The target is the large polyvalent protein associated domain-containing protein from Oscillospiraceae, possibly just one domain of it.

Target sequence: MILTINEDAYRFKTLSEFKSSMSRGGDVEFKWKGTDYTLSSIWPNEKMKFSIGPCTRVEKDCTVYDTVDELLEYKVGGDRLRDIITQAEIIDRTL

Starting nanobody, numbered sequentially along the chain: QVQLQESGGGLVQPGGSLRLSCAASGLIFFLHTRSWYRQAPGKERELVATTDVFGTSTQYADSVKGRFTISRDNAKNTVSLQMNSLKPEDTAVYYCNLEKRYYDGPLYYWGQGTQVTVSS

The two are predicted to dock like this:
């Protein structure tokens, strides 16, 4: 099975593309250094915020940020999200 | 892509119980608003139960309050509906629904439905 077609469609080619997707309410599931992560926009009290954490489907392991710029400083296995999101394997996301 | 699949429907006697389950694939299920709807023959589809993305707010149709309980299991990426004290008027196709809020409005995803029949 060739994975390239679906992975290319999901990949964030630029950081600007990623920030735009999140600002529109996007969701992302990605893999980095063997760990799956879930990243979602959420609306607690009618204000958009951003939740990210290791994807074990365990809600308590997520961290919530007020802005995409703050989200981008999240440490993914010691690496900043801003530095790795355009290179990470995107398992699924809002297109 | 989000895909939803219901299970657990069937035939049950009045006063009996059923537990419906809805499995999600695709985007992470536990971070979206989850609902159960039902549609009886010849009637409009109606909301039965809903829970928010954090599980902190749960609402039920008046006709099922005290009898039905919605719950979620984020580890299994499922949402369930425990239906107790079933009545013939609960007979319907039950649908799982996922609502994701975007800045320009909600997007809804629906399952295929599971039949529940309450009959003597």
């Amino acid at each position: 099975m060739i994975l390239t077609i679906n992975e290319d469609a999901y990949r964030f080619k630029t950081l600007s593309e990623f920030k735009s997707s999140m600002s529109r309410g996007g969701d992302v599931e990605f893999k980095w250094k063997g760990t799956d992560y879930t990243l979602s926009s959420i609306w607690p009290n009618e204000k958009m915020k951003f939740s990210i954490g290791p994807c074990t489907r365990v809600e308590k392991d997520c961290t919530v940020y007020d802005t995409v710029d703050e989200l981008l400083e999240y440490k993914v296995g010691g690496d900043r999200l801003r530095d790795i999101i355009t290179q990470a394997e995107i398992i699924d996301r809002t297109l | 892509q989000v895909q939803l699949q219901e299970s657990g429907g069937g035939l049950v006697q009045p006063g009996g119980s059923l537990r419906l389950s809805c499995a999600a694939s695709g985007l992470i299920f536990f971070l979206h608003t989850r609902s159960w709807y039902r549609q009886a023959p010849g009637k409009e589809r109606e909301l039965v139960a809903t829970t928010d993305v954090f599980g902190t707010s749960t609402q039920y149709a008046d006709s099922v309050k005290g009898r039905f309980t919605i719950s979620r299991d984020n580890a299994k990426n499922t949402v369930s509906l425990q239906m107790n004290s079933l009545k013939p008027e609960d007979t319907a196709v039950y649908y799982c629904n996922l609502e994701k809020r975007y800045y320009d409005g909600p997007l809804y995803y629906w399952g295929q439905g599971t039949q529940v029949t309450v009959s003597s």

Every structure and every effect on binding here is a computer prediction, not a measurement.

## Mutant 1: Y103→V

The binder's Y103 lies in CDR3, and its contacts are unknown because the starting design has no reliable pose. Is Y103→V predicted to be the better binder?

Prediction: Yes, better, and it becomes the current lead. V103 forms a backbone-to-backbone hydrogen bond with target R24 and rests against R24, W43 and M48. A compact side chain probably fits where tyrosine is too bulky.

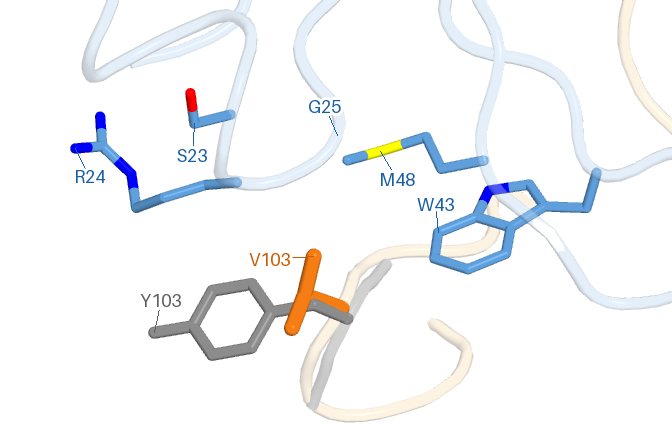
Y103→V beside target R24, W43 and M48, with the old side chain gray, the new one orange and target residues blue. These views use one predicted model apiece and draw its polar contacts as dashes; only those that persist from model to model count as bonds in the text.

## Mutant 2: V103→Q

The lead's V103 touches target R24, W43 and M48. What does V103→Q do to affinity?

Prediction: It lowers it. Q103 keeps its hold on R24 but loses W43 and M48. Elsewhere, binder F29 gains target D27 and binder I28 loses target E29. A longer, polar side chain seems ill suited to this greasy patch.

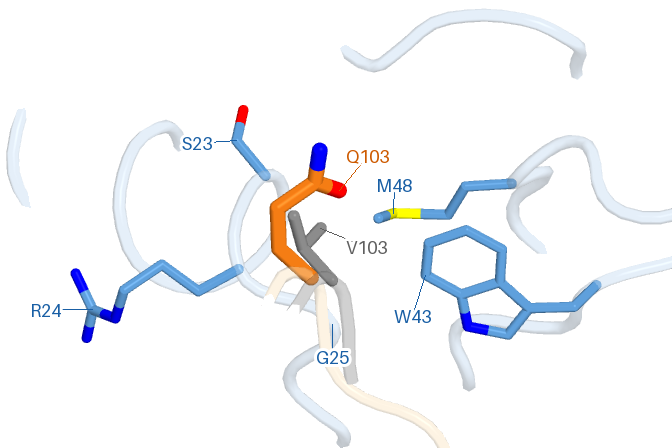
V103→Q near target R24, W43 and M48.

## Mutant 3: Y102→D

Next door in CDR3, Y102 lies against target G25. Is Y102→D a poorer binder than the current lead?

Prediction: Yes, poorer. D102 only grazes target R24, G25 and W43, and binder V103 slips off W43 and M48. Glycine leaves the backbone exposed, and a flat ring probably covers it better than a short acid.

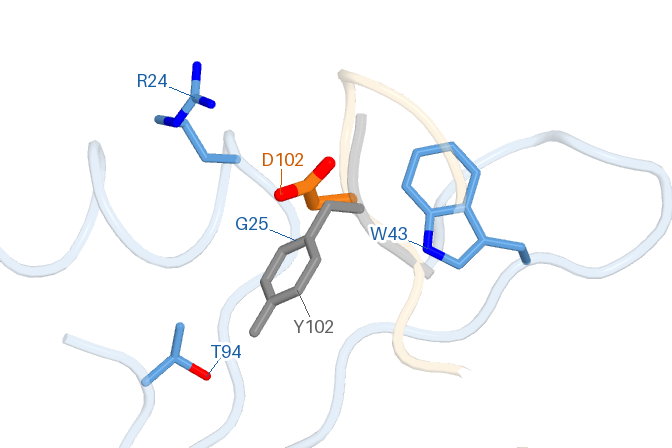
Y102→D near target R24, G25 and W43.

## Mutant 4: V103→A

This mutation trims the valine that meets target R24, W43 and M48. Which way does V103→A shift affinity?

Prediction: Neither way; affinity is likely unchanged, and valine stays. A103 keeps the R24 contact and backbone bond but loses W43 and M48. Glutamine loses those too, so its penalty probably comes from its own size or polarity.

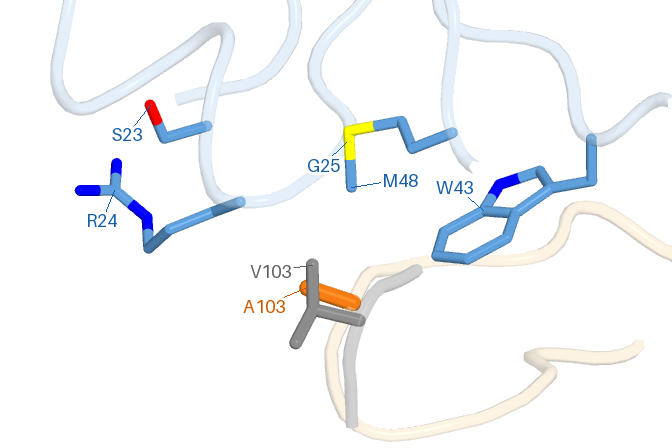
V103→A near target R24, W43 and M48.

## Mutant 5: R101→K

In CDR3, R101 lies against target W43, hydrogen-bonds to it through the backbone, and forms a salt bridge with target E46. Tighter or looser binding after R101→K?

Prediction: Neither, really, so arginine stays. Lysine reproduces all three interactions, presumably because it also carries a positive charge on a long hydrocarbon stem.

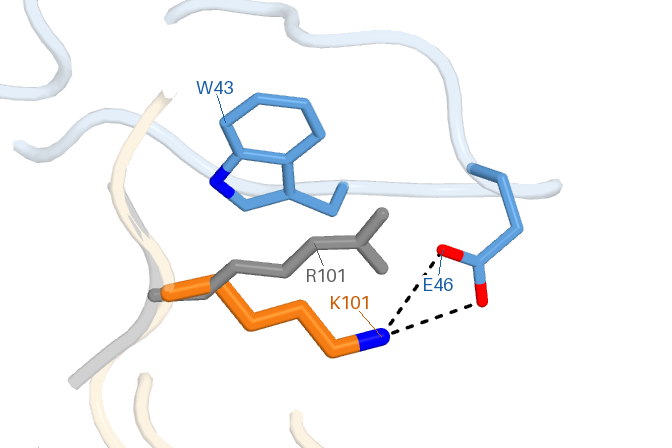
R101→K beside target W43 and E46.

## Mutant 6: R101→P

Proline now replaces the arginine that holds target W43 and E46. Is R101→P predicted to be the better binder?

Prediction: No, far worse, with no dependable pose. Proline cannot form the salt bridge, and its ring may also disturb the backbone that bonds to W43.

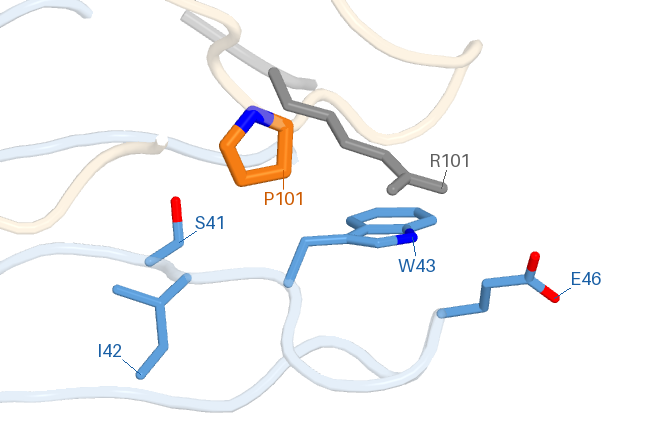
R101→P near target S41, I42, W43 and E46.

## Mutant 7: K100→L and R101→V

In CDR3, K100 forms a salt bridge with target D27 and hydrogen-bonds to S41 and the G25 backbone. R101 engages target W43 and E46. What do K100→L and R101→V do to affinity?

Prediction: They lower it sharply, and the pose becomes uncertain. Removing two positive charges that face target acids is the likely cause, though the blame cannot be divided.

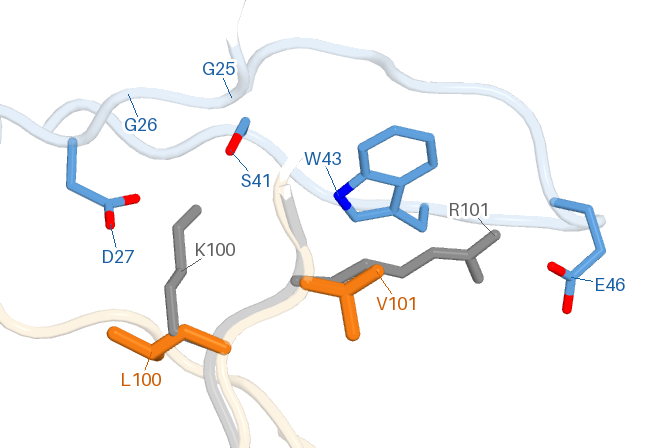
K100→L and R101→V laid onto the earlier design's pose, near target D27, S41, W43 and E46.

## Mutant 8: R101→S

Serine offers a small hydroxyl where the binder's arginine spans target W43 and E46. Is R101→S a poorer binder than the current lead?

Prediction: Yes, much poorer, and no clear pose emerges. Serine is uncharged and probably too short to cover W43 or reach E46.

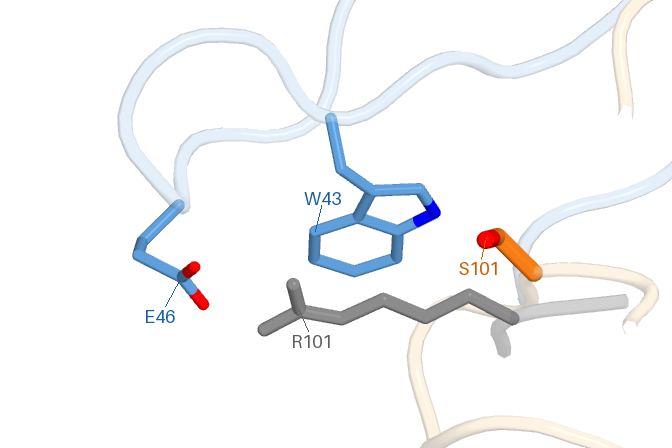
R101→S laid onto the earlier design's pose, beside target W43 and E46.

## Mutant 9: R101→N

Asparagine brings an amide to the same binder position, facing target W43 and E46. Which way does R101→N shift affinity?

Prediction: Steeply downward, again without a trustworthy pose. Hydrogen-bonding ability apparently cannot replace reach and positive charge.

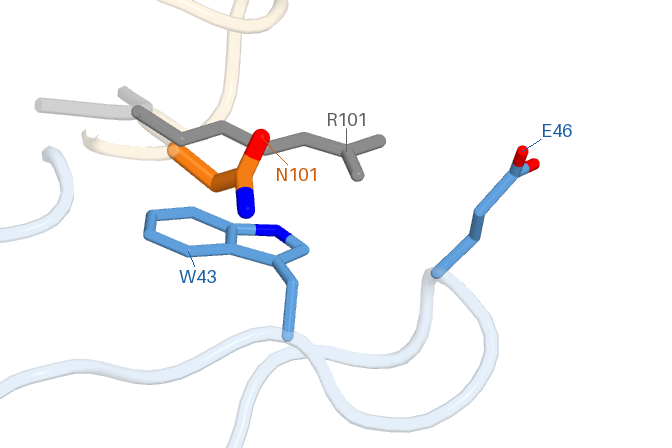
R101→N beside target W43 and E46.

## Mutant 10: T56→R

T56, in CDR2, has no consistent contact with the target. Tighter or looser after T56→R?

Prediction: Neither, so threonine stays. R56 finds no lasting partner either, which probably explains the tie. Binder Y102 gains target T94, while binder I28 loses target E29.

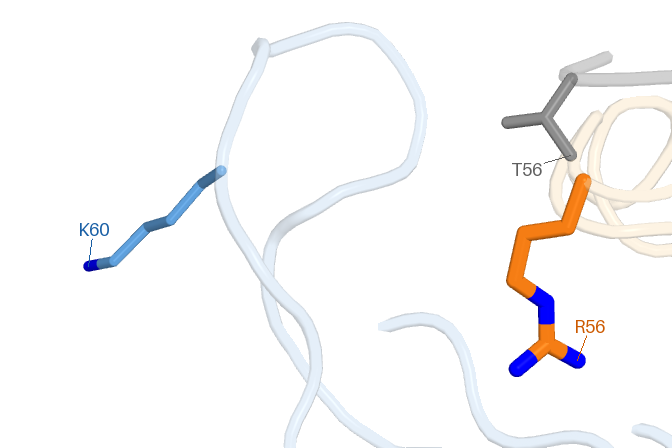
T56→R with target K60.

## Mutant 11: F54→Y and V103→A

F54, in CDR2, leans on target I42, and V103 touches target R24, W43 and M48. Is the mutant with F54→Y and V103→A predicted to be better?

Prediction: No, comparable, and neither mutation is kept. Y54 has no stable contact, A103 holds only R24, and binder F30 loses target T38. Since V103→A alone is neutral, the contact between F54 and I42 appears dispensable here.

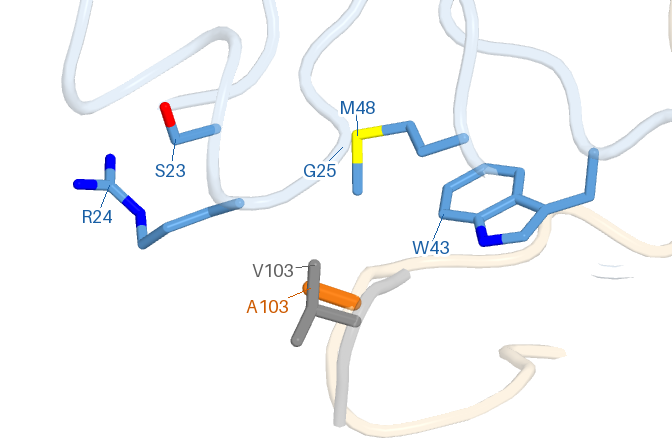
V103→A near target R24, W43 and M48.

## Mutant 12: G55→F and Y102→G

G55, in CDR2, makes no regular target contact, while Y102 covers target G25. What do G55→F and Y102→G do to affinity?

Prediction: They lower it greatly, leaving no convincing pose. Losing the ring may loosen CDR3, or the new phenylalanine may distort CDR2; this mutant cannot tell us which.

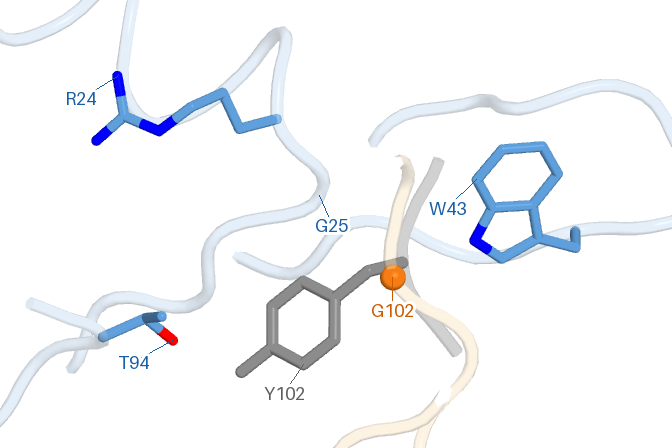
Y102→G near target R24, G25, W43 and T94.

## Mutant 13: L27→S

In CDR1, L27 touches target D92 and R93, and its backbone hydrogen-bonds to D92. Is L27→S a poorer binder than the current lead?

Prediction: No, it is better, and it takes over as lead. S27 touches and hydrogen-bonds to D92. Binder I28 also reaches D92, and binder Y102 gains target T94 and L95. A small hydroxyl probably suits the acid better than leucine does, and may let both loops settle closer.

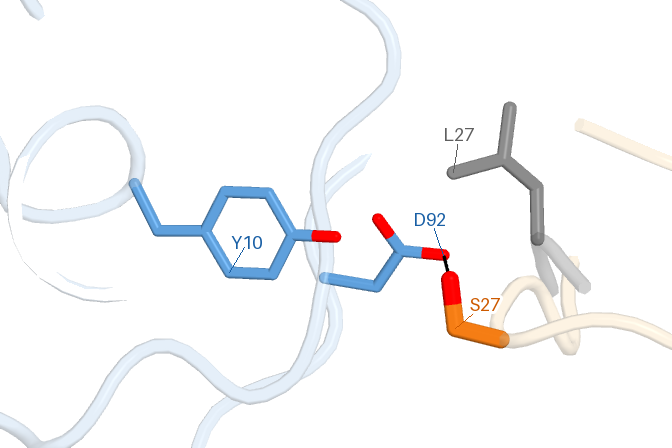
L27→S near target Y10 and D92, with the old binder laid onto the new pose.

## Mutant 14: F29→D and R101→Y

F29, in CDR1, rests on target R57, and R101 holds target W43 and E46. Which way do F29→D and R101→Y shift affinity?

Prediction: Far downward, with no reliable pose. The pair removes the E46 salt bridge and adds an acid near an already acidic stretch of target. Either could contribute.

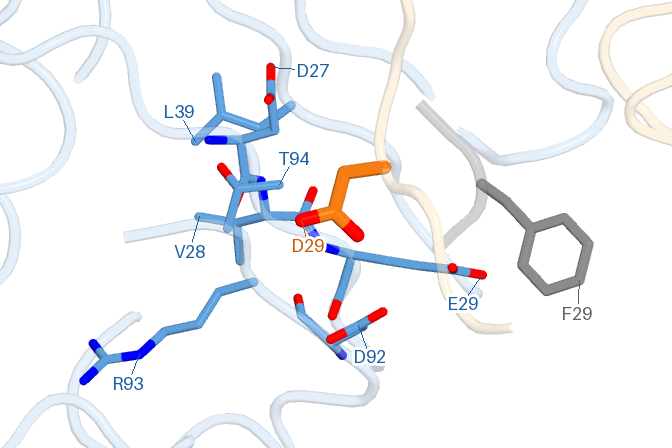
F29→D laid onto the earlier design's pose, near target D27, E29, D92 and R93.

## Mutant 15: S27→N and Y102→Q

The binder's S27 bonds to target D92, and its Y102 spreads over target G25, T94 and L95. Tighter or looser after S27→N and Y102→Q?

Prediction: Looser. N27 turns to target C55 and hydrogen-bonds to E29, Q102 makes just a hydrogen bond to the G25 backbone, and binder I28 leaves D92. The new bonds apparently do not repay the lost contacts, though neither mutation is tested alone.

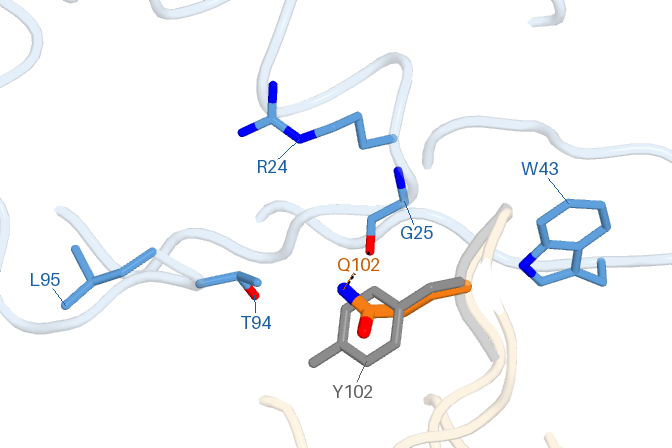
Y102→Q near target G25, T94 and L95.

## Mutant 16: R34→M and V53→E

R34, in CDR1, has no persistent target contact, and V53, in CDR2, touches target I42. Is the mutant with R34→M and V53→E predicted to be better?

Prediction: Yes, far better, and both mutations enter the current lead. E53 keeps I42 and adds a hydrogen bond to the target's W43 backbone, while M34 still has no steady partner. Binder F29 gains target D27, D92 and R93. Binder I28 loses D92, Y102 loses L95, and K100 loses its bond to G25.

Glutamate's stem can pack while its tip accepts a hydrogen bond, which may explain the gain. But M34 could help indirectly, so the credit belongs to the pair.

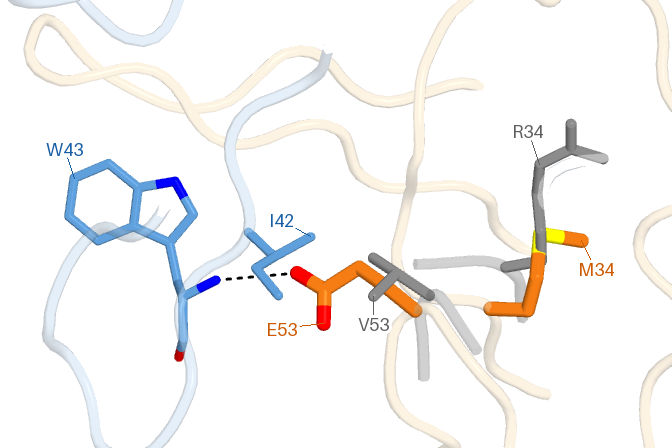
V53→E and R34→M with target I42 and W43.

## Mutant 17: S27→N and Y102→M

The lead's S27 now only brushes target D92, while Y102 lies over target G25, G26 and T94 and hydrogen-bonds to D27. What do S27→N and Y102→M do to affinity?

Prediction: They lower it substantially. N27 bonds to target E29, and M102 touches target R24, G25 and T94 but misses G26 and D27. Hydrogen bonds from binder E53, N77 and K100 to target W43, R57 and S40, respectively, also vanish. The interface seems to shift broadly, and either mutation could be responsible.

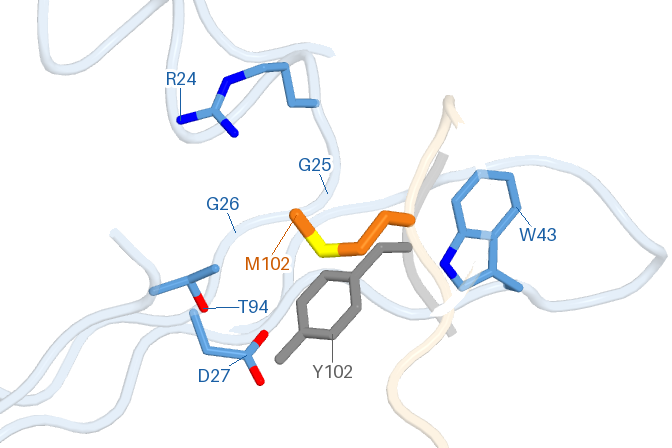
Y102→M near target G25, G26, D27 and T94.

## Mutant 18: R101→Y

The lead's R101 still pairs with target E46 and lies along W43. Is R101→Y, by itself, a poorer binder than the current lead?

Prediction: Yes, poorer. Y101 keeps the packing and backbone bond with W43, but the salt bridge goes, as does binder E53's bond to W43. A ring can apparently cover tryptophan, yet it cannot supply the charge.

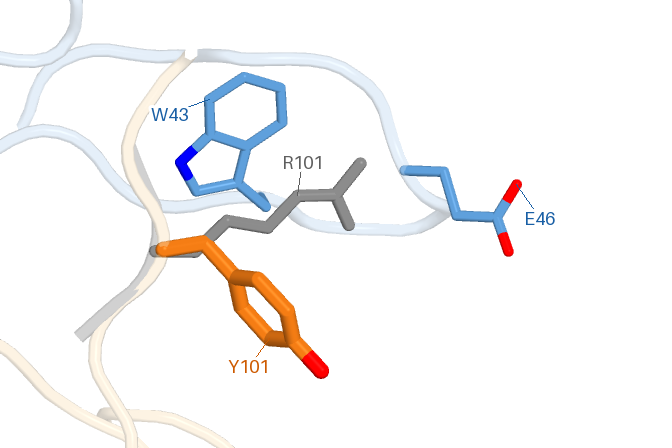
R101→Y beside target W43 and E46.

## What this target wants

The best design is mutant 16, which carries L27→S, R34→M, V53→E and Y103→V. It has a confident pose and is predicted to bind far better than the start.

Final sequence: QVQLQESGGGLVQPGGSLRLSCAASGSIFFLHTMSWYRQAPGKERELVATTDEFGTSTQYADSVKGRFTISRDNAKNTVSLQMNSLKPEDTAVYYCNLEKRYVDGPLYYWGQGTQVTVSS

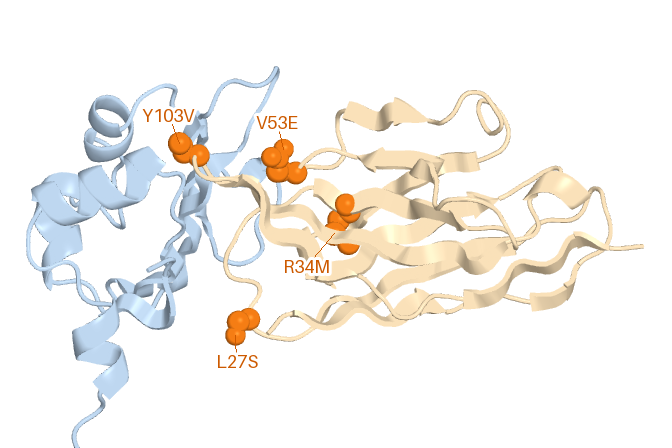
The final complex, target pale blue and binder pale orange, with side chains that differ from the start as orange spheres.

The predictions favor a CDR3 with arginine or lysine at 101, lying along target W43 and pairing with E46. They favor tyrosine at 102, over the target's G25 and G26, and a small nonpolar residue at 103, bonded through its backbone to R24. Binder K100 links target D27, S40 and S41, though it is never changed alone.

Outside CDR3, they favor serine over leucine at 27, and E53 together with M34. Binder F29, F30 and L31 add packing around target D27, D92 and I42, while F54 meets target E59 and C62. Framework N74 and N77 hydrogen-bond to target R57. These supporting contacts are not tested individually.

The predictions argue against losing the positive charge at binder position 101, putting aspartate at 102, or placing tyrosine or glutamine at 103.